# Stepwise replacements in a minibinder against ParE

The target was the bacterial plasmid stabilization system protein ParE.

Target sequence: MFDVEIHPAVYAELEHSRAWYEEHAGTLGIEFLDEVNKAIETVRESPLMWPFRDKGRDIRRYLVHRFPYAVIYRVEGQTIRVIAVMHLRRHPDYWRGRIEYRTGRFYEPGCS

Starting binder sequence: DWGEYTIEETAAKIKFLKTQIKVNKKYMKRAKKNGDKKRFKLYKRKVKKNKRELKQAKKDLKELKAEDAARQ

Modelled complex:
């Protein structure tokens, strides 16, 4: 069974999107997180079945149902590393700096 | 493991985990009502994992804030 490791920046993305949806409609923020949850579970169950976003770096993309988001992830051994939950209208490469490991508390995210 | 988290990232993780517990409890109750033992056990395990992660994240946030204050 694959473990899921979520990049720490993803939590801020998800909270920002949740708050935005909740502001616009009652339970929509919770519904958004529910669909993201289902998407991550689907990826965990069959991590190698979804299209590459960047084959050279083994980065794959899975579309979230109902909401214009994609789960960007990479399979590393028995671990699925969720790099981003990307809104489809963002620059498609904004997450590339996340594929590097951090070495301290004063992490500087990459520009690319 | 992605390395160390910032205070902001840890606070966001706490909010996410609180919501995840609510969502997973909803599905656990639904699975019980429907007699779906496999899904009930799955979601019960997820709630337990979320609660452990939440407890640790709250502890981490307290420690990060204390370290940050000491650097001031």
């Amino acid at each position: 069974m694959f473990d899921v490791e979520i990049h720490p920046a993803v939590y801020a993305e998800l909270e920002h999107s949740r708050a935005w949806y909740e502001e616009h409609a009652g339970t929509l923020g919770i519904e958004f997180l529910d669909e993201v949850n289902k998407a991550i579970e689907t990826v965990r169950e069959s991590p190698l079945m979804w299209p590459f976003r960047d084959k050279g770096r083994d980065i794959r993309r899975y579309l979230v149902h109902r909401f214009p988001y994609a789960v960007i992830y990479r399979v590393e051994g028995q671990t699925i590393r969720v790099i981003a939950v990307m809104h489809l209208r963002r620059h498609p490469d904004y997450w590339r700096g996340r594929i590097e490991y951090r070495t301290g508390r004063f992490y500087e995210p990459g520009c690319s | 493991d992605w390395g160390e988290y910032t205070i902001e990232e840890t606070a966001a993780k706490i909010k996410f985990l609180k919501t995840q517990i609510k969502v997973n409890k909803k599905y656990m109750k639904r699975a019980k009502k429907n007699g779906d033992k496999k899904r009930f056990k799955l979601y019960k395990r997820k709630v337990k994992k979320n609660k452990r992660e939440l407890k640790q994240a709250k502890k981490d946030l307290k420690e990060l804030k204390a370290e940050d204050a000491a650097r001031q």

All structures and changes in binding described here were computed, not measured.

## Step 1: K49R

Lys49, in the binder's second helix, had no lasting contact with the target. K49R yielded a binder predicted to grip ParE about as firmly as the starting design. Arg49 found no steady partner either, which probably explained why exchanging one positive side chain for another mattered little. The starting design was kept.

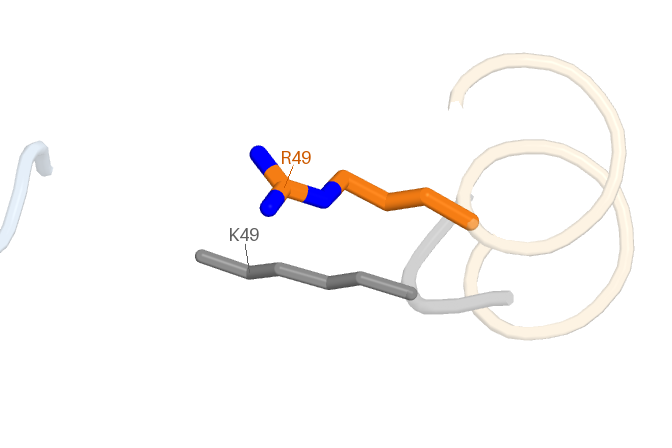
K49R, with the old side chain in gray and the new one in orange; target residues, otherwise blue, were too distant to be drawn. Here and below, any dashes link polar atoms that lie close in one sampled model; the text follows the consensus of the predictions, so the two can differ.

## Step 2: Y27K

Tyr27, in the binder's first helix, lay against the target's Asp34 and hydrogen-bonded to it. The Y27K variant was compared with the best design so far, and its predicted binding was judged better.

Lys27 formed a salt bridge with Asp34, and farther away the binder's Trp2 gained contact with the target's Ile83. Giving an acidic residue a positive partner was the likely benefit. Y27K was carried forward.

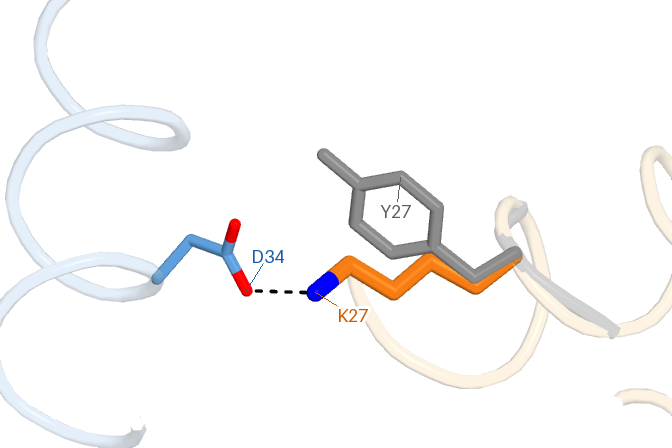
Y27K beside the target's Asp34, with the old binder laid onto the new pose.

## Step 3: K13F

Lys13, in the binder's first helix, rested against the target's Tyr11. When the binder underwent K13F, its complex was predicted to form less readily than that of the best design so far.

No reliable bound arrangement emerged, so contacts could not explain the loss. Two aromatic rings can pack well together, but only if the geometry allows it. Lys13 stayed.

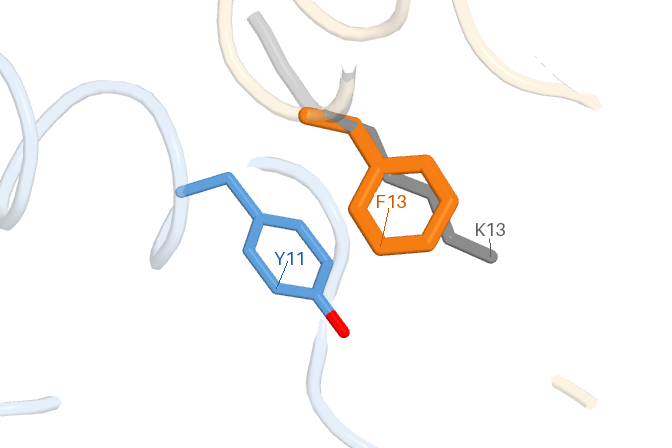
K13F beside the target's Tyr11.

## Step 4: K13L

The same lysine next to the target's Tyr11 was changed to leucine, which is branched and nonpolar. Introducing K13L brought a large predicted decline in binding from the best design so far.

Again the binder could not be placed with confidence. Since both hydrophobic replacements fared poorly, lysine's charge or its flexible, unbranched shape may have mattered. K13L was dropped.

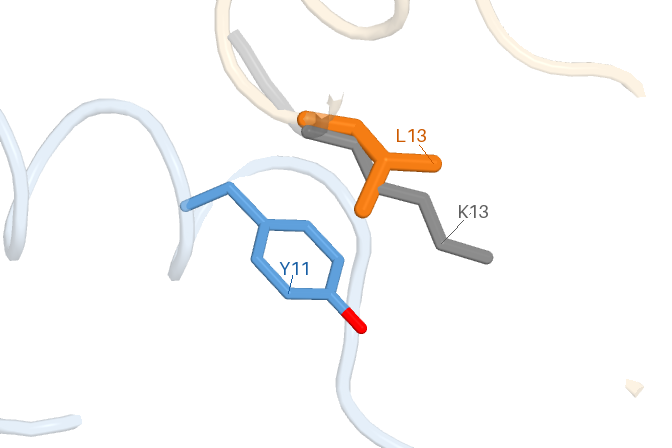
K13L beside the target's Tyr11.

## Step 5: D1A, K13E and V23N

Asp1, in the binder's opening loop, only grazed the target's Arg81, while Lys13 and Val23 in the first helix touched the target's Tyr11 and Ile30, respectively. D1A, K13E and V23N were computed together against the best design so far, and the outcome was strongly negative for binding.

There was no dependable pose to inspect. Reversing the charge at the already sensitive position 13 was a plausible cause, but the other replacements could have contributed. None was kept.

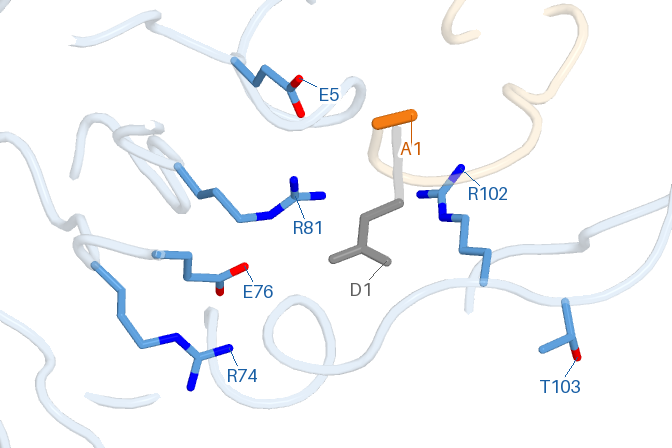
D1A with the target's Glu5, Arg74, Glu76, Arg81, Arg102 and Thr103.

## Step 6: Q20I

Gln20, in the binder's first helix, hydrogen-bonded to the target's Asn37. Modeling suggested that, upon Q20I, the binder gained a great deal of affinity over the best design so far.

Ile20 nestled against the target's Leu33 and Asn37. The binder's Phe16 also reached Leu33, and its Lys15 formed a salt bridge with the target's Glu15, though near the like-charged Arg18. In exchange, the binder's Trp2 lost its hydrogen bond to the backbone of the target's Glu5, and its Thr19 and Val23 lost touch with the target's Arg18 and Ile30, respectively.

Covering nonpolar surface around Leu33 was probably worth more than a hydrogen bond for which water could compete. Q20I was carried forward.

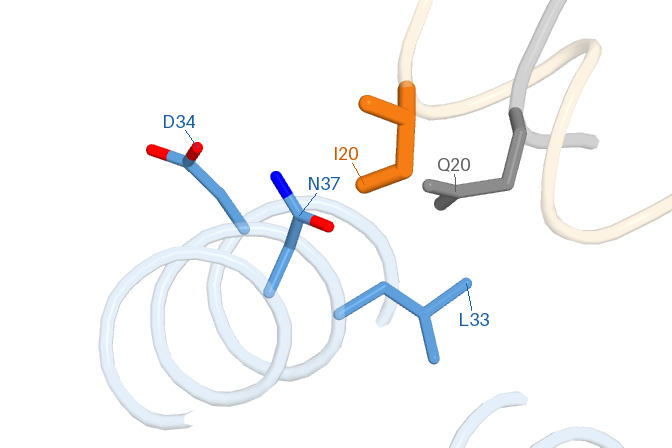
Q20I with the target's Leu33, Asp34 and Asn37.

## Step 7: E9K

Glu9, early in the binder's first helix, leaned on the target's Pro8. E9K yielded a binder expected to hold the target about as firmly as the best design so far.

Lys9 touched the target's Pro8 and Ala9, while the binder's Tyr5 lost a hydrogen bond to the backbone of the target's Ile6. With uncharged partners, the sign of the charge at position 9 apparently mattered little. Glu9 remained.

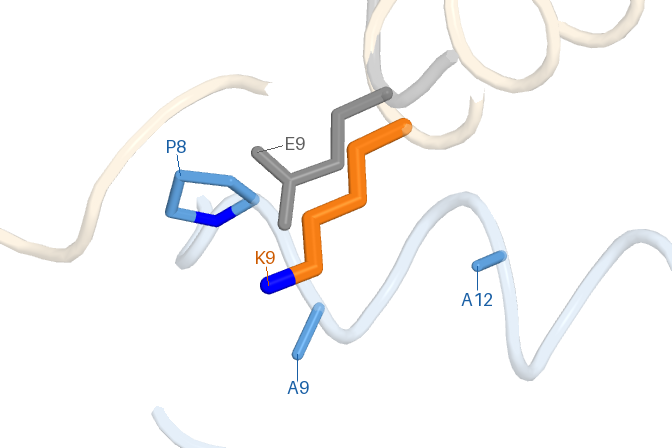
E9K with the target's Pro8, Ala9 and Ala12.

## Step 8: Y5P, K27Y and K49R

Tyr5, in the binder's opening loop, touched the target's Pro8 and Tyr11 and hydrogen-bonded to the backbone of its Ile6. The binder's Lys27 paired with the target's Asp34 but sat near its positive Lys38, and the binder's Lys49 lay close to the target's Arg44. The variant with Y5P, K27Y and K49R was weighed against the best design so far, and its predicted binding was judged better.

Pro5 kept only the Pro8 contact. Tyr27 lay against both Asp34 and Lys38 and hydrogen-bonded to each. Arg49 formed a salt bridge with the target's Glu41 and rested on Arg44 despite their like charges. The binder's Glu9 gained contact with the target's Ala9, while its Phe16 lost contact with the target's Asn37.

Proline may have stiffened the loop, tyrosine may have suited the mixed charges, and arginine may have helped through its salt bridge. None could be credited alone, especially since K49R had been neutral and lysine had outranked tyrosine at position 27 in the starting design. All three were carried forward.

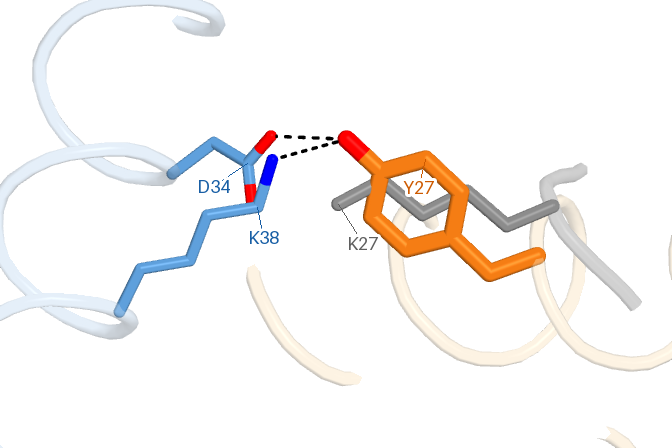
K27Y with the target's Asp34 and Lys38.

## Step 9: A12I

Ala12, in the binder's first helix, sat against the target's Tyr11 and Ala12. When the binder underwent A12I, its complex was predicted to form far less readily than that of the best design so far.

Ile12 touched the same residues, but the binder's Glu9 lost contact with the target's Ala9. The helices probably approached too closely here to accommodate a bulky side chain comfortably. Alanine stayed.

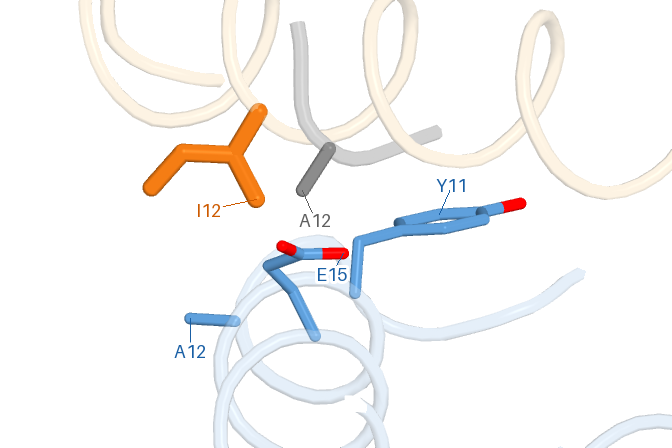
A12I with the target's Tyr11, Ala12 and Glu15.

## Step 10: K15A

Lys15, in the binder's first helix, lay along the target's Glu15 in a salt bridge, close to its Arg18. Introducing K15A gave essentially no shift in predicted binding from the best design so far.

Ala15 made no persistent contact. The attraction to Glu15 may have been offset by repulsion from Arg18, leaving little to lose. Lys15 was retained.

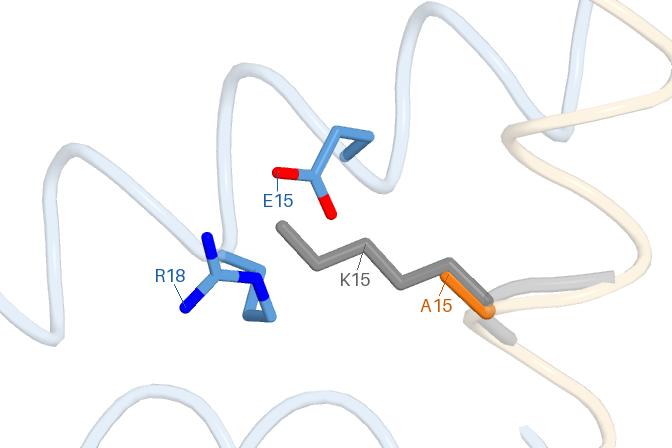
K15A with the target's Glu15 and Arg18.

## Step 11: W2F

Trp2, in the binder's opening loop, spread across the target's Glu5, Ile6, His7, Pro8, Arg81 and Tyr101 and hydrogen-bonded to the backbone of its Arg98. Computed against the best design so far, W2F came out roughly flat for binding.

Phe2 gave up Tyr101 and the hydrogen bond, kept the rest, and reached the target's Val82 and Ile83. Either aromatic ring seemed able to cover this patch. Trp2 stayed.

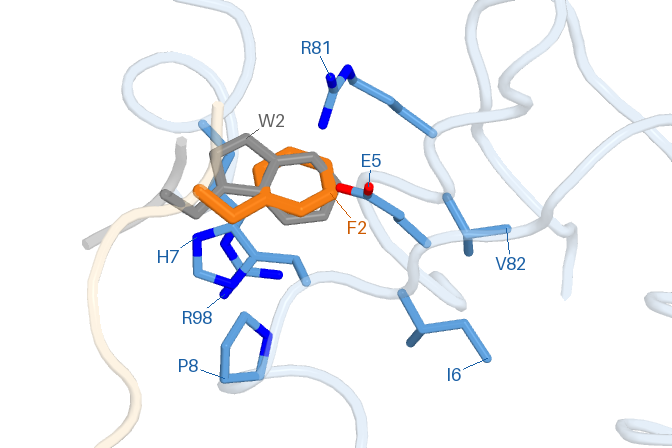
W2F with the target's Glu5, Ile6, His7, Pro8, Arg81, Val82 and Arg98.

## Step 12: I20T

The binder's Ile20 fitted against the target's Leu33 and Asn37. Modeling suggested that, upon I20T, the binder lost much affinity relative to the best design so far.

Thr20 merely brushed Asn37 and no longer reached Leu33. Threonine branches like isoleucine but is smaller and polar, so this result, like the comparison with glutamine, pointed to a need for nonpolar contact with Leu33. Ile20 was kept.

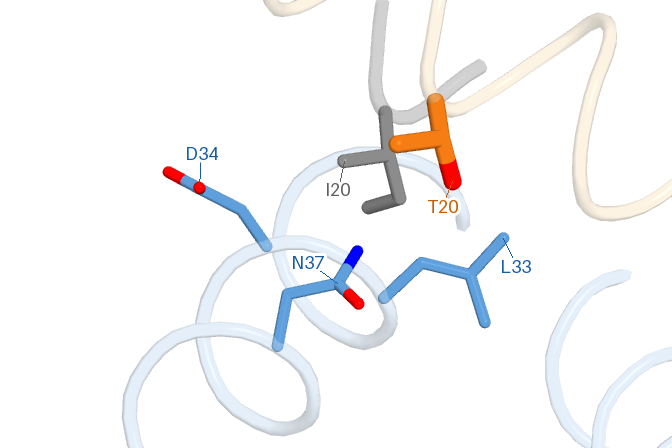
I20T with the target's Leu33, Asp34 and Asn37.

## Step 13: F16H

Phe16, in the binder's first helix, spanned the target's Tyr11, Leu14 and Leu33. F16H yielded a binder predicted to grip far less firmly than the best design so far.

His16 retained only Tyr11, and the binder's Thr19 lost contact with the target's Ile30. The smaller, more polar ring was probably a poor match for the leucines. Phe16 remained.

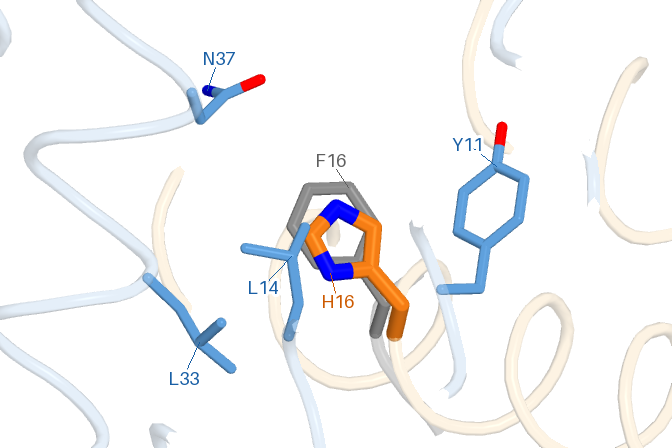
F16H with the target's Tyr11, Leu14, Leu33 and Asn37.

## Step 14: K15Y, I20M and R49A

The binder's Lys15 and Arg49 formed salt bridges with the target's Glu15 and Glu41, respectively, and its Ile20 touched the target's Leu33 and Asn37. The variant with K15Y, I20M and R49A was set against the best design so far, and its predicted binding was judged worse.

Tyr15 lay against the target's Arg18 and Leu33, Met20 kept isoleucine's partners, and Ala49 had no lasting contact. The binder's Phe16 regained Asn37, while its Ala12 parted from the target's Ala12. The lost salt bridges or methionine's greater flexibility might have been responsible, but their effects could not be separated. The set was discarded.

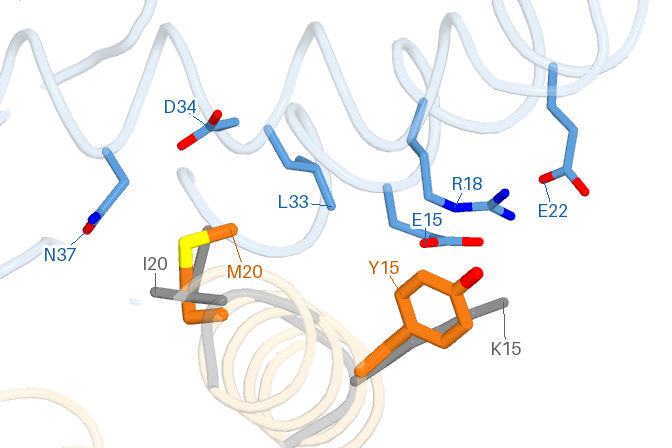
I20M and K15Y with the target's Glu15, Arg18, Glu22, Leu33, Asp34 and Asn37.

## Step 15: D1N

The binder's Asp1 made only glancing contact with the target's Arg81 and Tyr101. After D1N, the complex was expected to form about as readily as with the best design so far.

Asn1 just grazed Arg81, suggesting that this side chain contributed little, charged or not. Asp1 stayed.

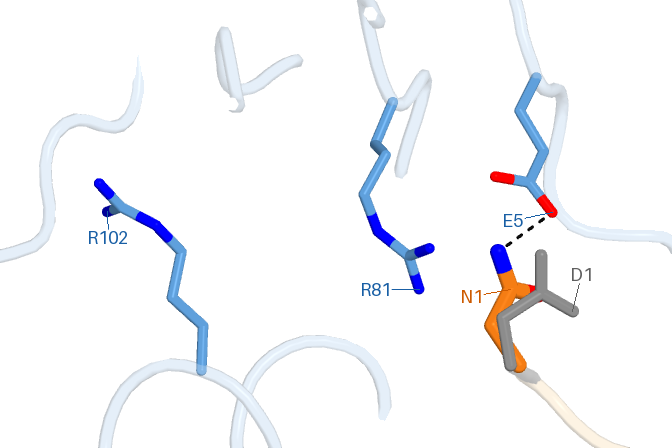
D1N with the target's Glu5, Arg81 and Arg102.

## Step 16: E9Y, A12F and K15W

Along the binder's first helix, Glu9 touched the target's Pro8 and Ala9, Ala12 met the target's Tyr11 and Ala12, and Lys15 paired with the target's Glu15. Introducing E9Y, A12F and K15W brought a steep predicted decline in binding from the best design so far.

Tyr9 contacted the target's Ile6, Pro8 and Tyr11 and hydrogen-bonded to the Ile6 backbone. Phe12 touched only Tyr11, and Trp15 lay on the target's Glu15 and Leu33. Meanwhile, the binder's Trp2 lost the target's Glu5 and Pro8, and its Pro5 also lost Pro8. The added bulk probably shifted the binder. Phe12 was a suspect, given A12I, but was not tested alone. None was kept.

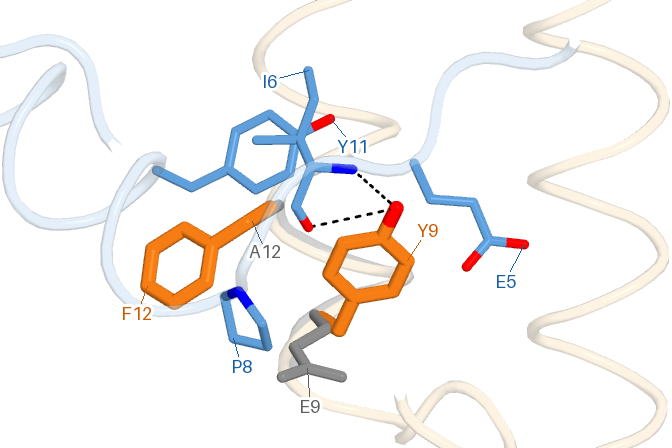
E9Y and A12F with the target's Glu5, Ile6, Pro8 and Tyr11, with the old binder laid onto the new pose.

## The overall best design

The variant from step 8 ranked highest, with predicted binding far better than the start. It differed by Y5P, Q20I and K49R, position 27 having returned to tyrosine.

Final binder sequence: DWGEPTIEETAAKIKFLKTIIKVNKKYMKRAKKNGDKKRFKLYKRKVKRNKRELKQAKKDLKELKAEDAARQ

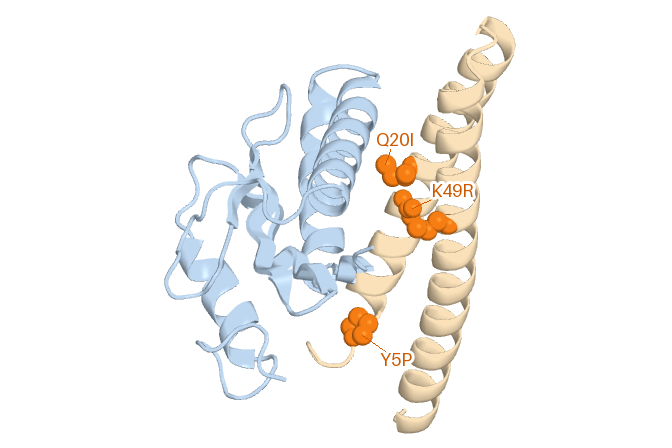
The whole final complex, with the target in pale blue, the binder in pale orange and side chains differing from the start as orange spheres.

## What ParE wanted from a binder

The predictions favored a nonpolar center on the binder's first helix: Phe16 against the target's Tyr11, Leu14 and Leu33, and Ile20 against its Leu33 and Asn37. Beside the target's Tyr11, they favored a small residue at binder position 12 and lysine at 13.

Around that center, either tryptophan or phenylalanine served at binder position 2. The binder's Pro5, Tyr27 and Arg49 were favored as a group, the latter two offering polar partners to the target's Asp34, Lys38 and Glu41, and lysine also served at 27. Binder positions 1, 9 and 15 tolerated the single replacements tried.

The predictions argued against smaller or polar side chains at binder positions 16 and 20, bulk at 12, hydrophobic replacements at 13, and crowding 9, 12 and 15 with aromatic rings all at once.